Q: The target is a bacterial JAB domain-containing protein: MDLDSTLDVTIELPQACWKQIISHCRRKLNSEFIAGESEEKKAFGLVAGNKEDAGIIVKRCFALKKNARYQLPYSEYMNKILAHHAIPSETGLANRGWVADPQELKDVTRNCQEQGLTILGAYHMHRVAWQHDATRDTPTELDGILAAGSRMIMFVVSMVDPQKPMMRAFYEGDIAREIPISLVF

The starting nanobody, numbered sequentially along its chain, is: QVQLQESGGGLVQAGGSLRLSCAASGTTLSNKIVGWYRQAPGKERELVAGILSDWMTIYADSVKGRFTISRDNAKNTVYLQMNSLKPEDTAVYYCAVFKDTDLEAPSNVDYWGQGTQVTVSS

Where is the site?

A: It spans target strand residues E12, M166 to R168 and I181 to F185, helix residues Q15 and W18, and loop residues Q163 to P165, E178 and P180. All structures and outcomes here are computed predictions, not measurements.

Q: What do the nanobody mutations T57N in CDR2 and T101S in CDR3 do?

A: The start has no reliable pose, so its contacts are unknown. The pair is expected to reduce affinity and is dropped. No pose emerges to explain why.

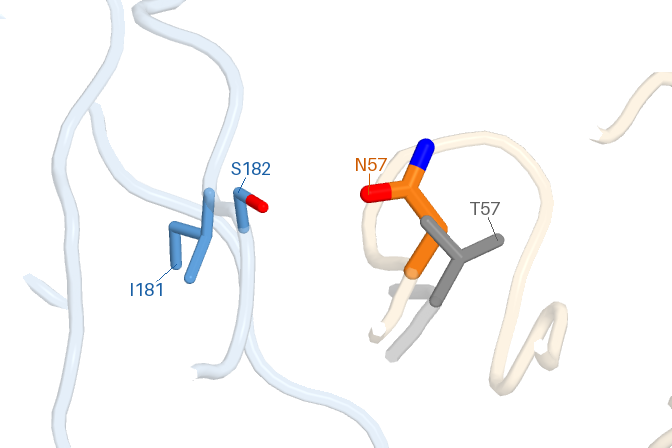
T57N near target I181 and S182, with the old side chain gray, the new one orange and target residues blue. The close-ups each come from a single predicted structure, whose polar contacts are dashed; a bond that most other predictions lack is treated as absent in the text.

Q: And D100L in CDR3?

A: This is also a predicted loss, again without trustworthy contacts. The start remains the working design.

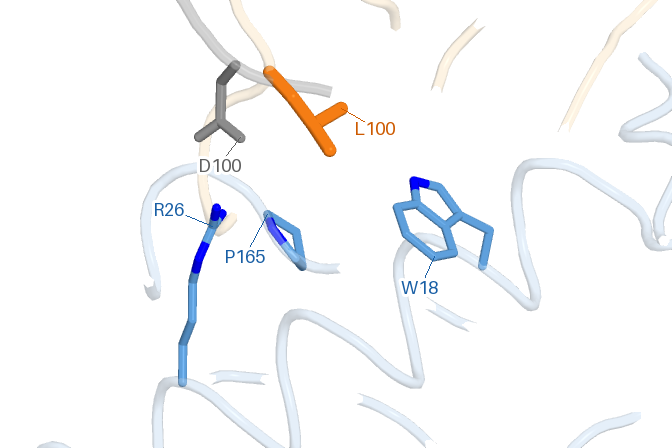
D100L near target W18, R26 and P165.

Q: What about W55T and M56L in CDR2?

A: They are predicted to stabilize the complex and are kept. A pose now emerges, with T55 against target R168 and L56 against target W18, I181 and L183. Leucine plausibly suits that hydrophobic patch, though either mutation could be responsible.

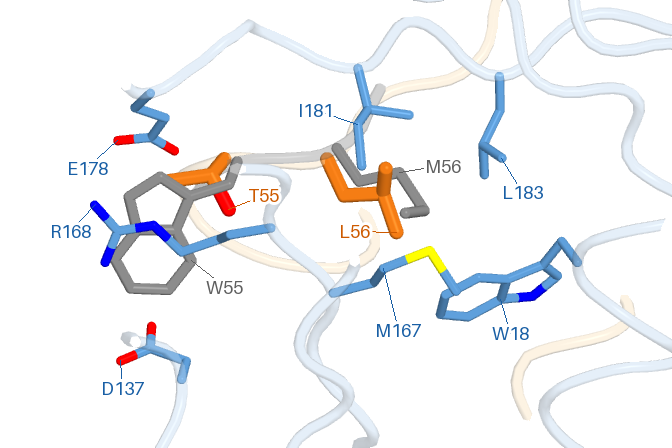
W55T and M56L near target W18, R168, I181 and L183.

Q: K32E in CDR1 with E104L in CDR3?

A: K32 grazes target K164, and E104 rests on target F185. This design is expected to be a weaker binder and is set aside. E32 forms a salt bridge with target K164, and L104 meets target Q15 and F185, favorable-looking contacts that leave the loss unexplained.

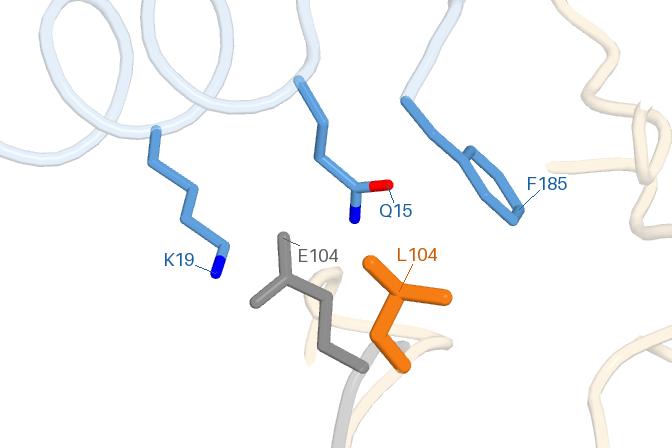
E104L near target Q15, K19 and F185.

Q: How do S30T and L103V fare?

A: S30 in CDR1 makes a backbone hydrogen bond to target K164, while L103 in CDR3 brushes target Q15. The predicted loss is large. The pose becomes uncertain, and neither mutation can be singled out.

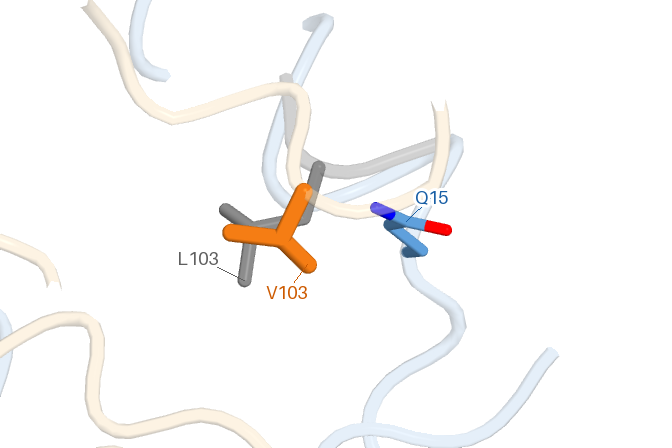
L103V near target Q15.

Q: And S30E, D100W and E104W?

A: S30 bonds to target K164, D100 forms a salt bridge with target R26, and E104 lies against target F185. The trio is predicted to destabilize the complex greatly. No dependable pose remains, perhaps because two tryptophans are hard to accommodate.

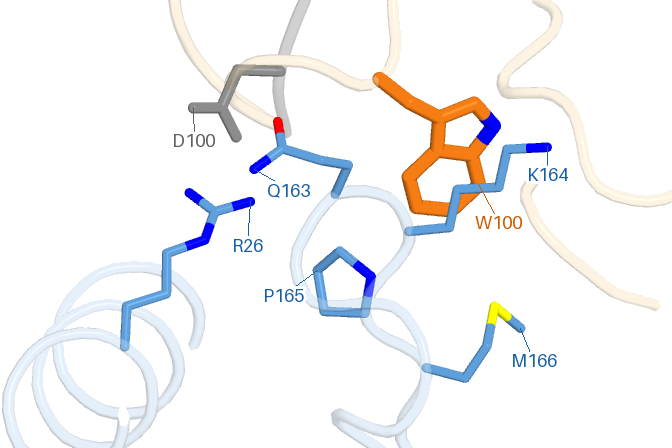
D100W near target R26, Q163 and K164.

Q: What of I33S, T55G and T101W?

A: I33 in CDR1 skims target Q163, T55 contacts target R168, and T101 sits against target W18 and P165. Affinity is expected to fall sharply, and the pose is unresolved. Glycine may loosen CDR2, or tryptophan may crowd the interface.

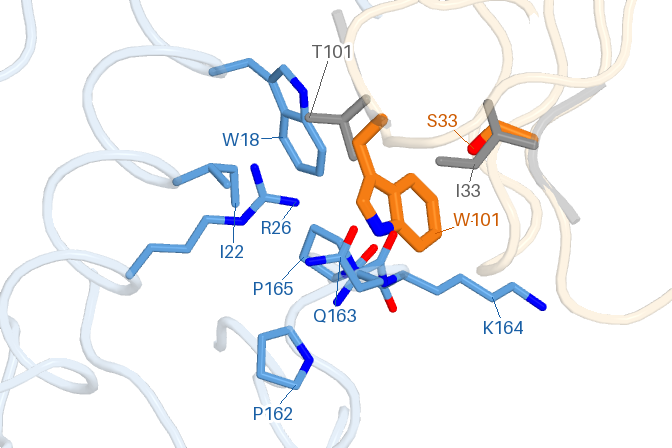
T101W and I33S laid onto the earlier pose, near target W18, Q163 and P165.

Q: I33V, K99S and D100T?

A: I33 and K99 lightly touch target Q163, and D100 pairs with target R26. This is a predicted gain and becomes the working design. V33 grazes target M166, while S99 and T100 graze target Q163 and K164. T55 gains hydrogen bonds to target E178 and the I181 backbone. Better CDR2 anchoring may outweigh losing the salt bridge and some packing by binder L47 and L52.

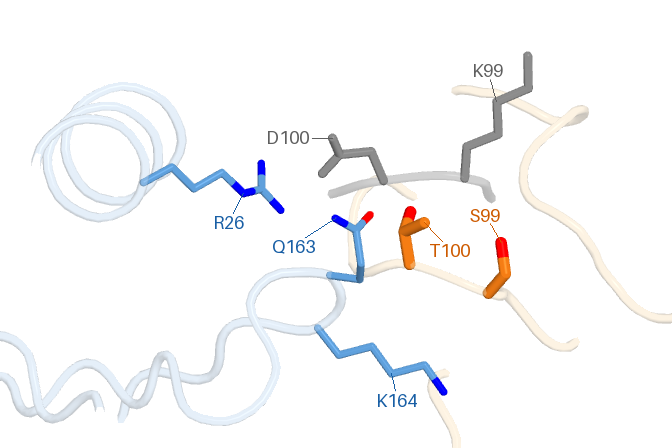
D100T and K99S near target R26, Q163 and K164.

Q: What about K32E with A105D?

A: Neither old residue holds a steady contact now. The pair is expected to enhance affinity and is carried forward. E32 forms a salt bridge with target K164, while D105 in CDR3 stays unengaged. Charge pairing may help, but the same bridge accompanies the earlier loss with E104L, so credit is uncertain.

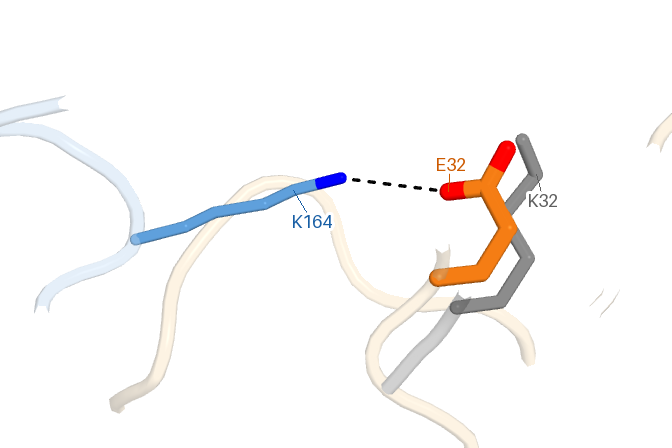
K32E near target K164.

Q: And V33I, L52D and S99K?

A: V33 brushes target K164 and M166, L52 in CDR2 leans on target M166, and S99 skims target Q163 and K164. A much weaker binder is expected, with no clear pose. Placing a charge against methionine is one possible cause.

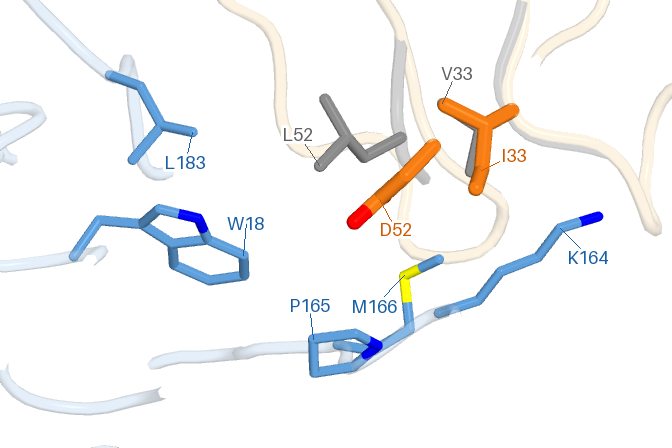
V33I and L52D laid onto the earlier pose, near target K164 and M166.

Q: How about L56D with T100E?

A: L56 occupies the target's W18, I181 and L183 patch, and T100 just reaches target Q163 and K164. The result is a large predicted loss. The pose is unreliable, probably because burying aspartate among hydrophobic residues is costly, though T100E may contribute.

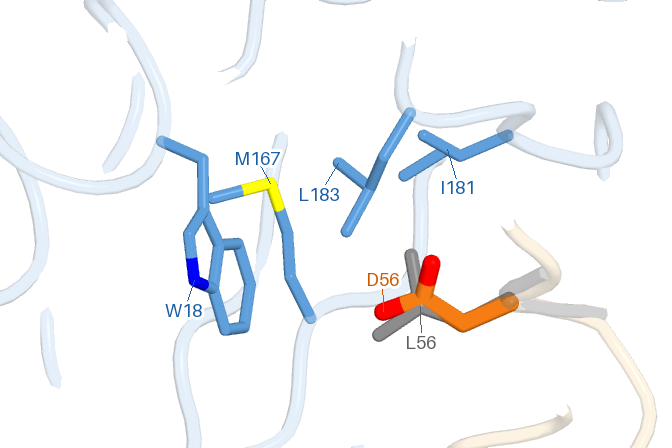
L56D laid onto the earlier pose, near target W18, I181 and L183.

Q: T55S and T100S?

A: T55 hydrogen-bonds to target E178 and I181, while T100 grazes target Q163 and K164. The mutations are expected to reduce affinity. Both serines preserve those contacts, so the cause is unclear, although threonine's branching might steady the loops.

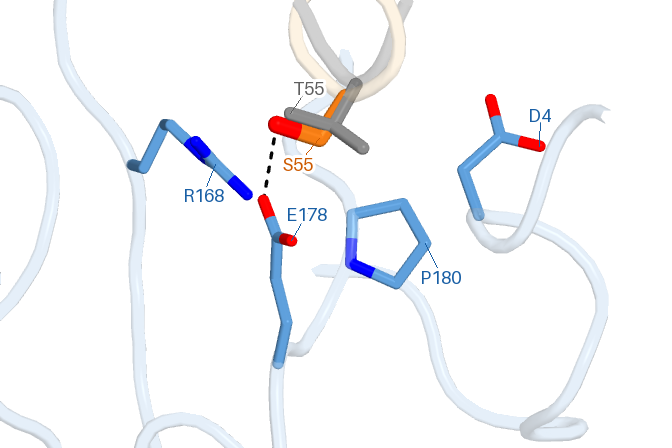
T55S near target R168, E178 and P180.

Q: What does S53L do alone?

A: S53 in CDR2 lightly touches target M166. Leucine is predicted to destabilize the complex severely. No credible pose remains, suggesting little room for bulk here.

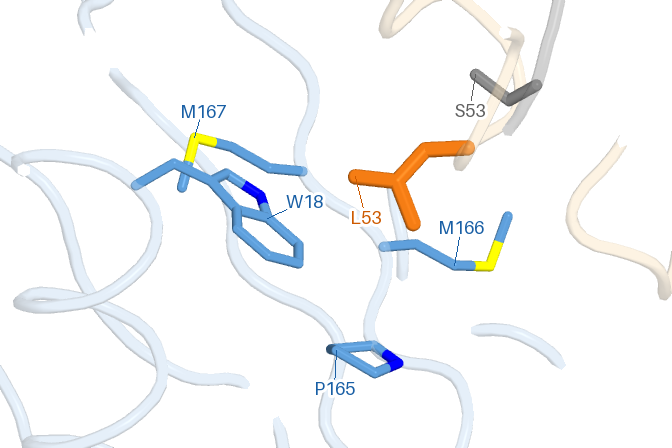
S53L near target W18, P165 and M166.

Q: And L52P?

A: L52 rests against target M166. This design is expected to be a far weaker binder, and its placement is uncertain. Proline lacks a backbone NH and restricts the chain, so it may distort CDR2.

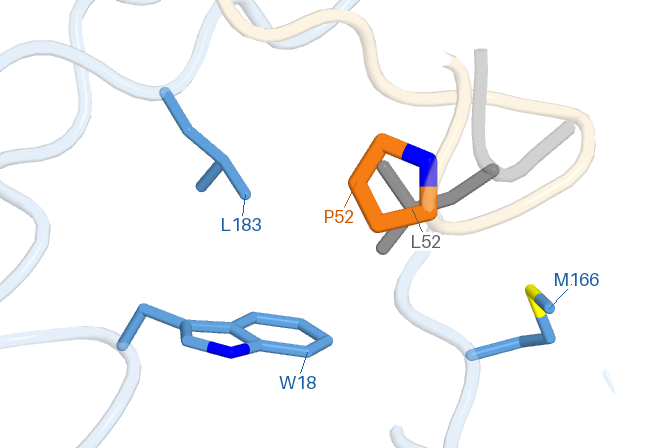
L52P laid onto the earlier pose, near target W18, M166 and L183.

Q: What about E104L by itself?

A: E104 now forms a salt bridge with target K19 and contacts target F185. The predicted gain is large, and the mutation joins the working design. L104 nestles against target Q15 and F185, binder L47 regains target F185, and binder Y59 forms backbone hydrogen bonds with target L183 and F185. Leucine may seat the target's terminal strand better. Given its earlier loss alongside K32E, the benefit seems to depend on the mutations adopted since.

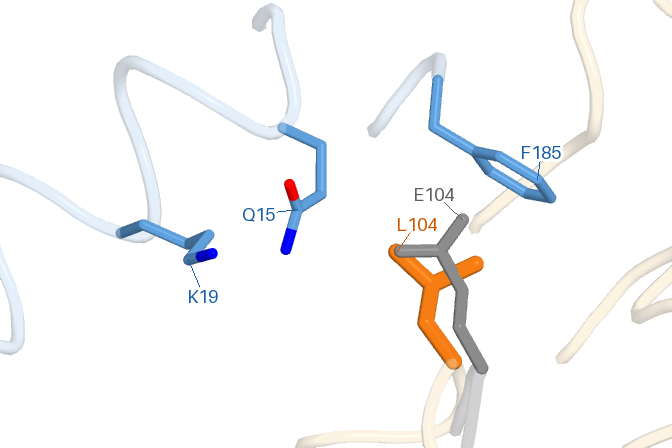
E104L near target Q15, K19 and F185.

Q: L52I, F98L and L103P?

A: L52 now only brushes target W18 and M166, F98 in CDR3 grazes target K164, and L103 has no steady partner. Together the mutations are expected to reduce affinity greatly. I52 lies against target M166, L98 still grazes target K164, P103 stays free, and T101 gains a hydrogen bond to the target's P165 backbone. These contacts do not explain the loss.

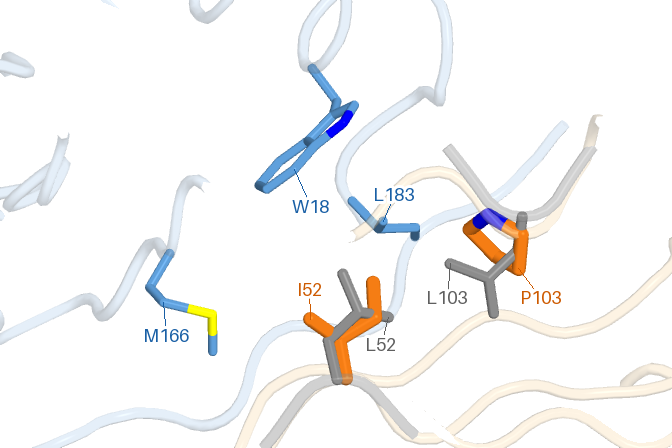
L52I and L103P near target W18, M166 and L183.

Q: How do T55P and L56D fare?

A: T55 bonds to target E178 and I181, and L56 covers the hydrophobic patch. The pair is predicted to destabilize the complex strongly, leaving no reliable pose. Proline cannot donate threonine's hydrogen bonds, and aspartate again seems ill suited to the patch.

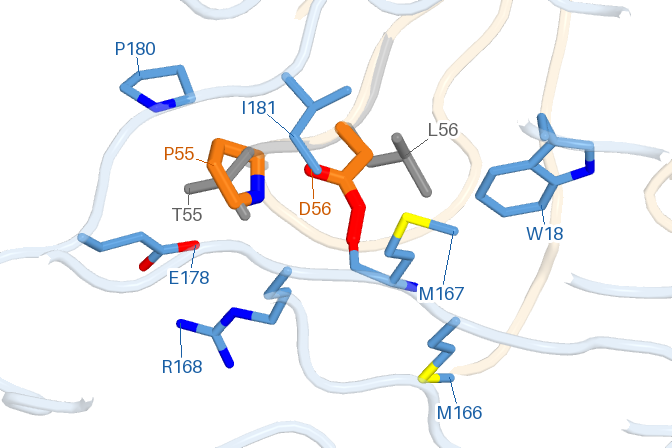
L56D and T55P near target W18, E178 and I181.

Q: And N31E with V33Y in CDR1?

A: Both old residues skim target K164, and V33 also skims target M166. The predicted loss is large. E31 keeps its light contact, while Y33 presses on target K164 and P165 and bonds to the latter's backbone. Binder L52 and T101 gain packing, but L47 loses target F185 and Y59 loses its backbone bonds. Tyrosine may tilt the nanobody away from the terminal strand.

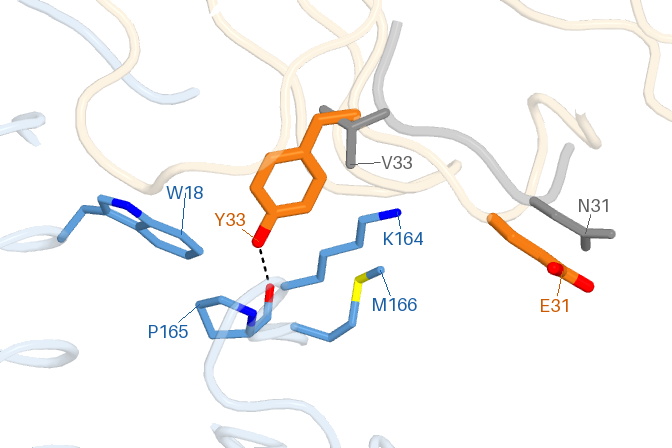
V33Y and N31E near target K164, P165 and M166.

Q: Which design comes out best overall?

A: The one carrying K32E, I33V, W55T, M56L, K99S, D100T, E104L and A105D. It has a confidently modelled interface and is expected to be a much stronger binder than the start: QVQLQESGGGLVQAGGSLRLSCAASGTTLSNEVVGWYRQAPGKERELVAGILSDTLTIYADSVKGRFTISRDNAKNTVYLQMNSLKPEDTAVYYCAVFSTTDLLDPSNVDYWGQGTQVTVSS

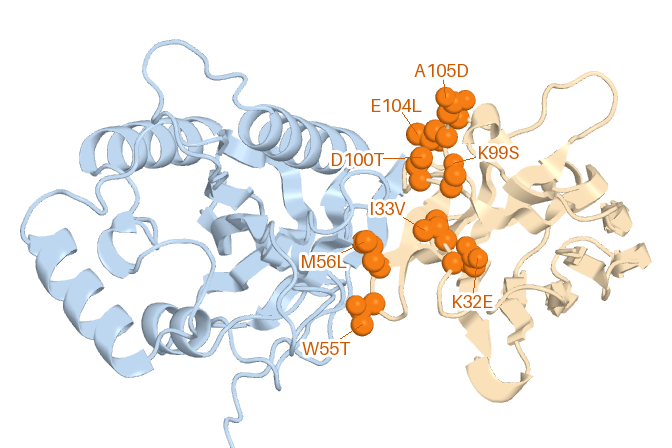
The whole final complex, target pale blue and binder pale orange, with side chains that differ from the start as orange spheres.

Q: What does this target want from a binder?

A: The predictions favor backbone pairing along target I181, L183 and F185, supplied by binder T55, T57, Y59 and D61. Around it they favor nonpolar side chains: L56 on target W18, I181 and L183, and L47, I58, A60 and L104 around target F185. Polar partners complete the interface, with threonine at 55 for target E178, an acid at 32 for target K164, and framework K64 for target E12. Binder T101 rests on target K164 and P165.

They disfavor bulk at binder position 53 and proline at 52. Less certainly, since other mutations accompany them, they also disfavor aspartate at 52 or 56, glycine, serine or proline at 55, tyrosine at 33, and tryptophan at 100, 101 or 104. Extra contacts elsewhere do not appear to make up for losing part of the strand pairing.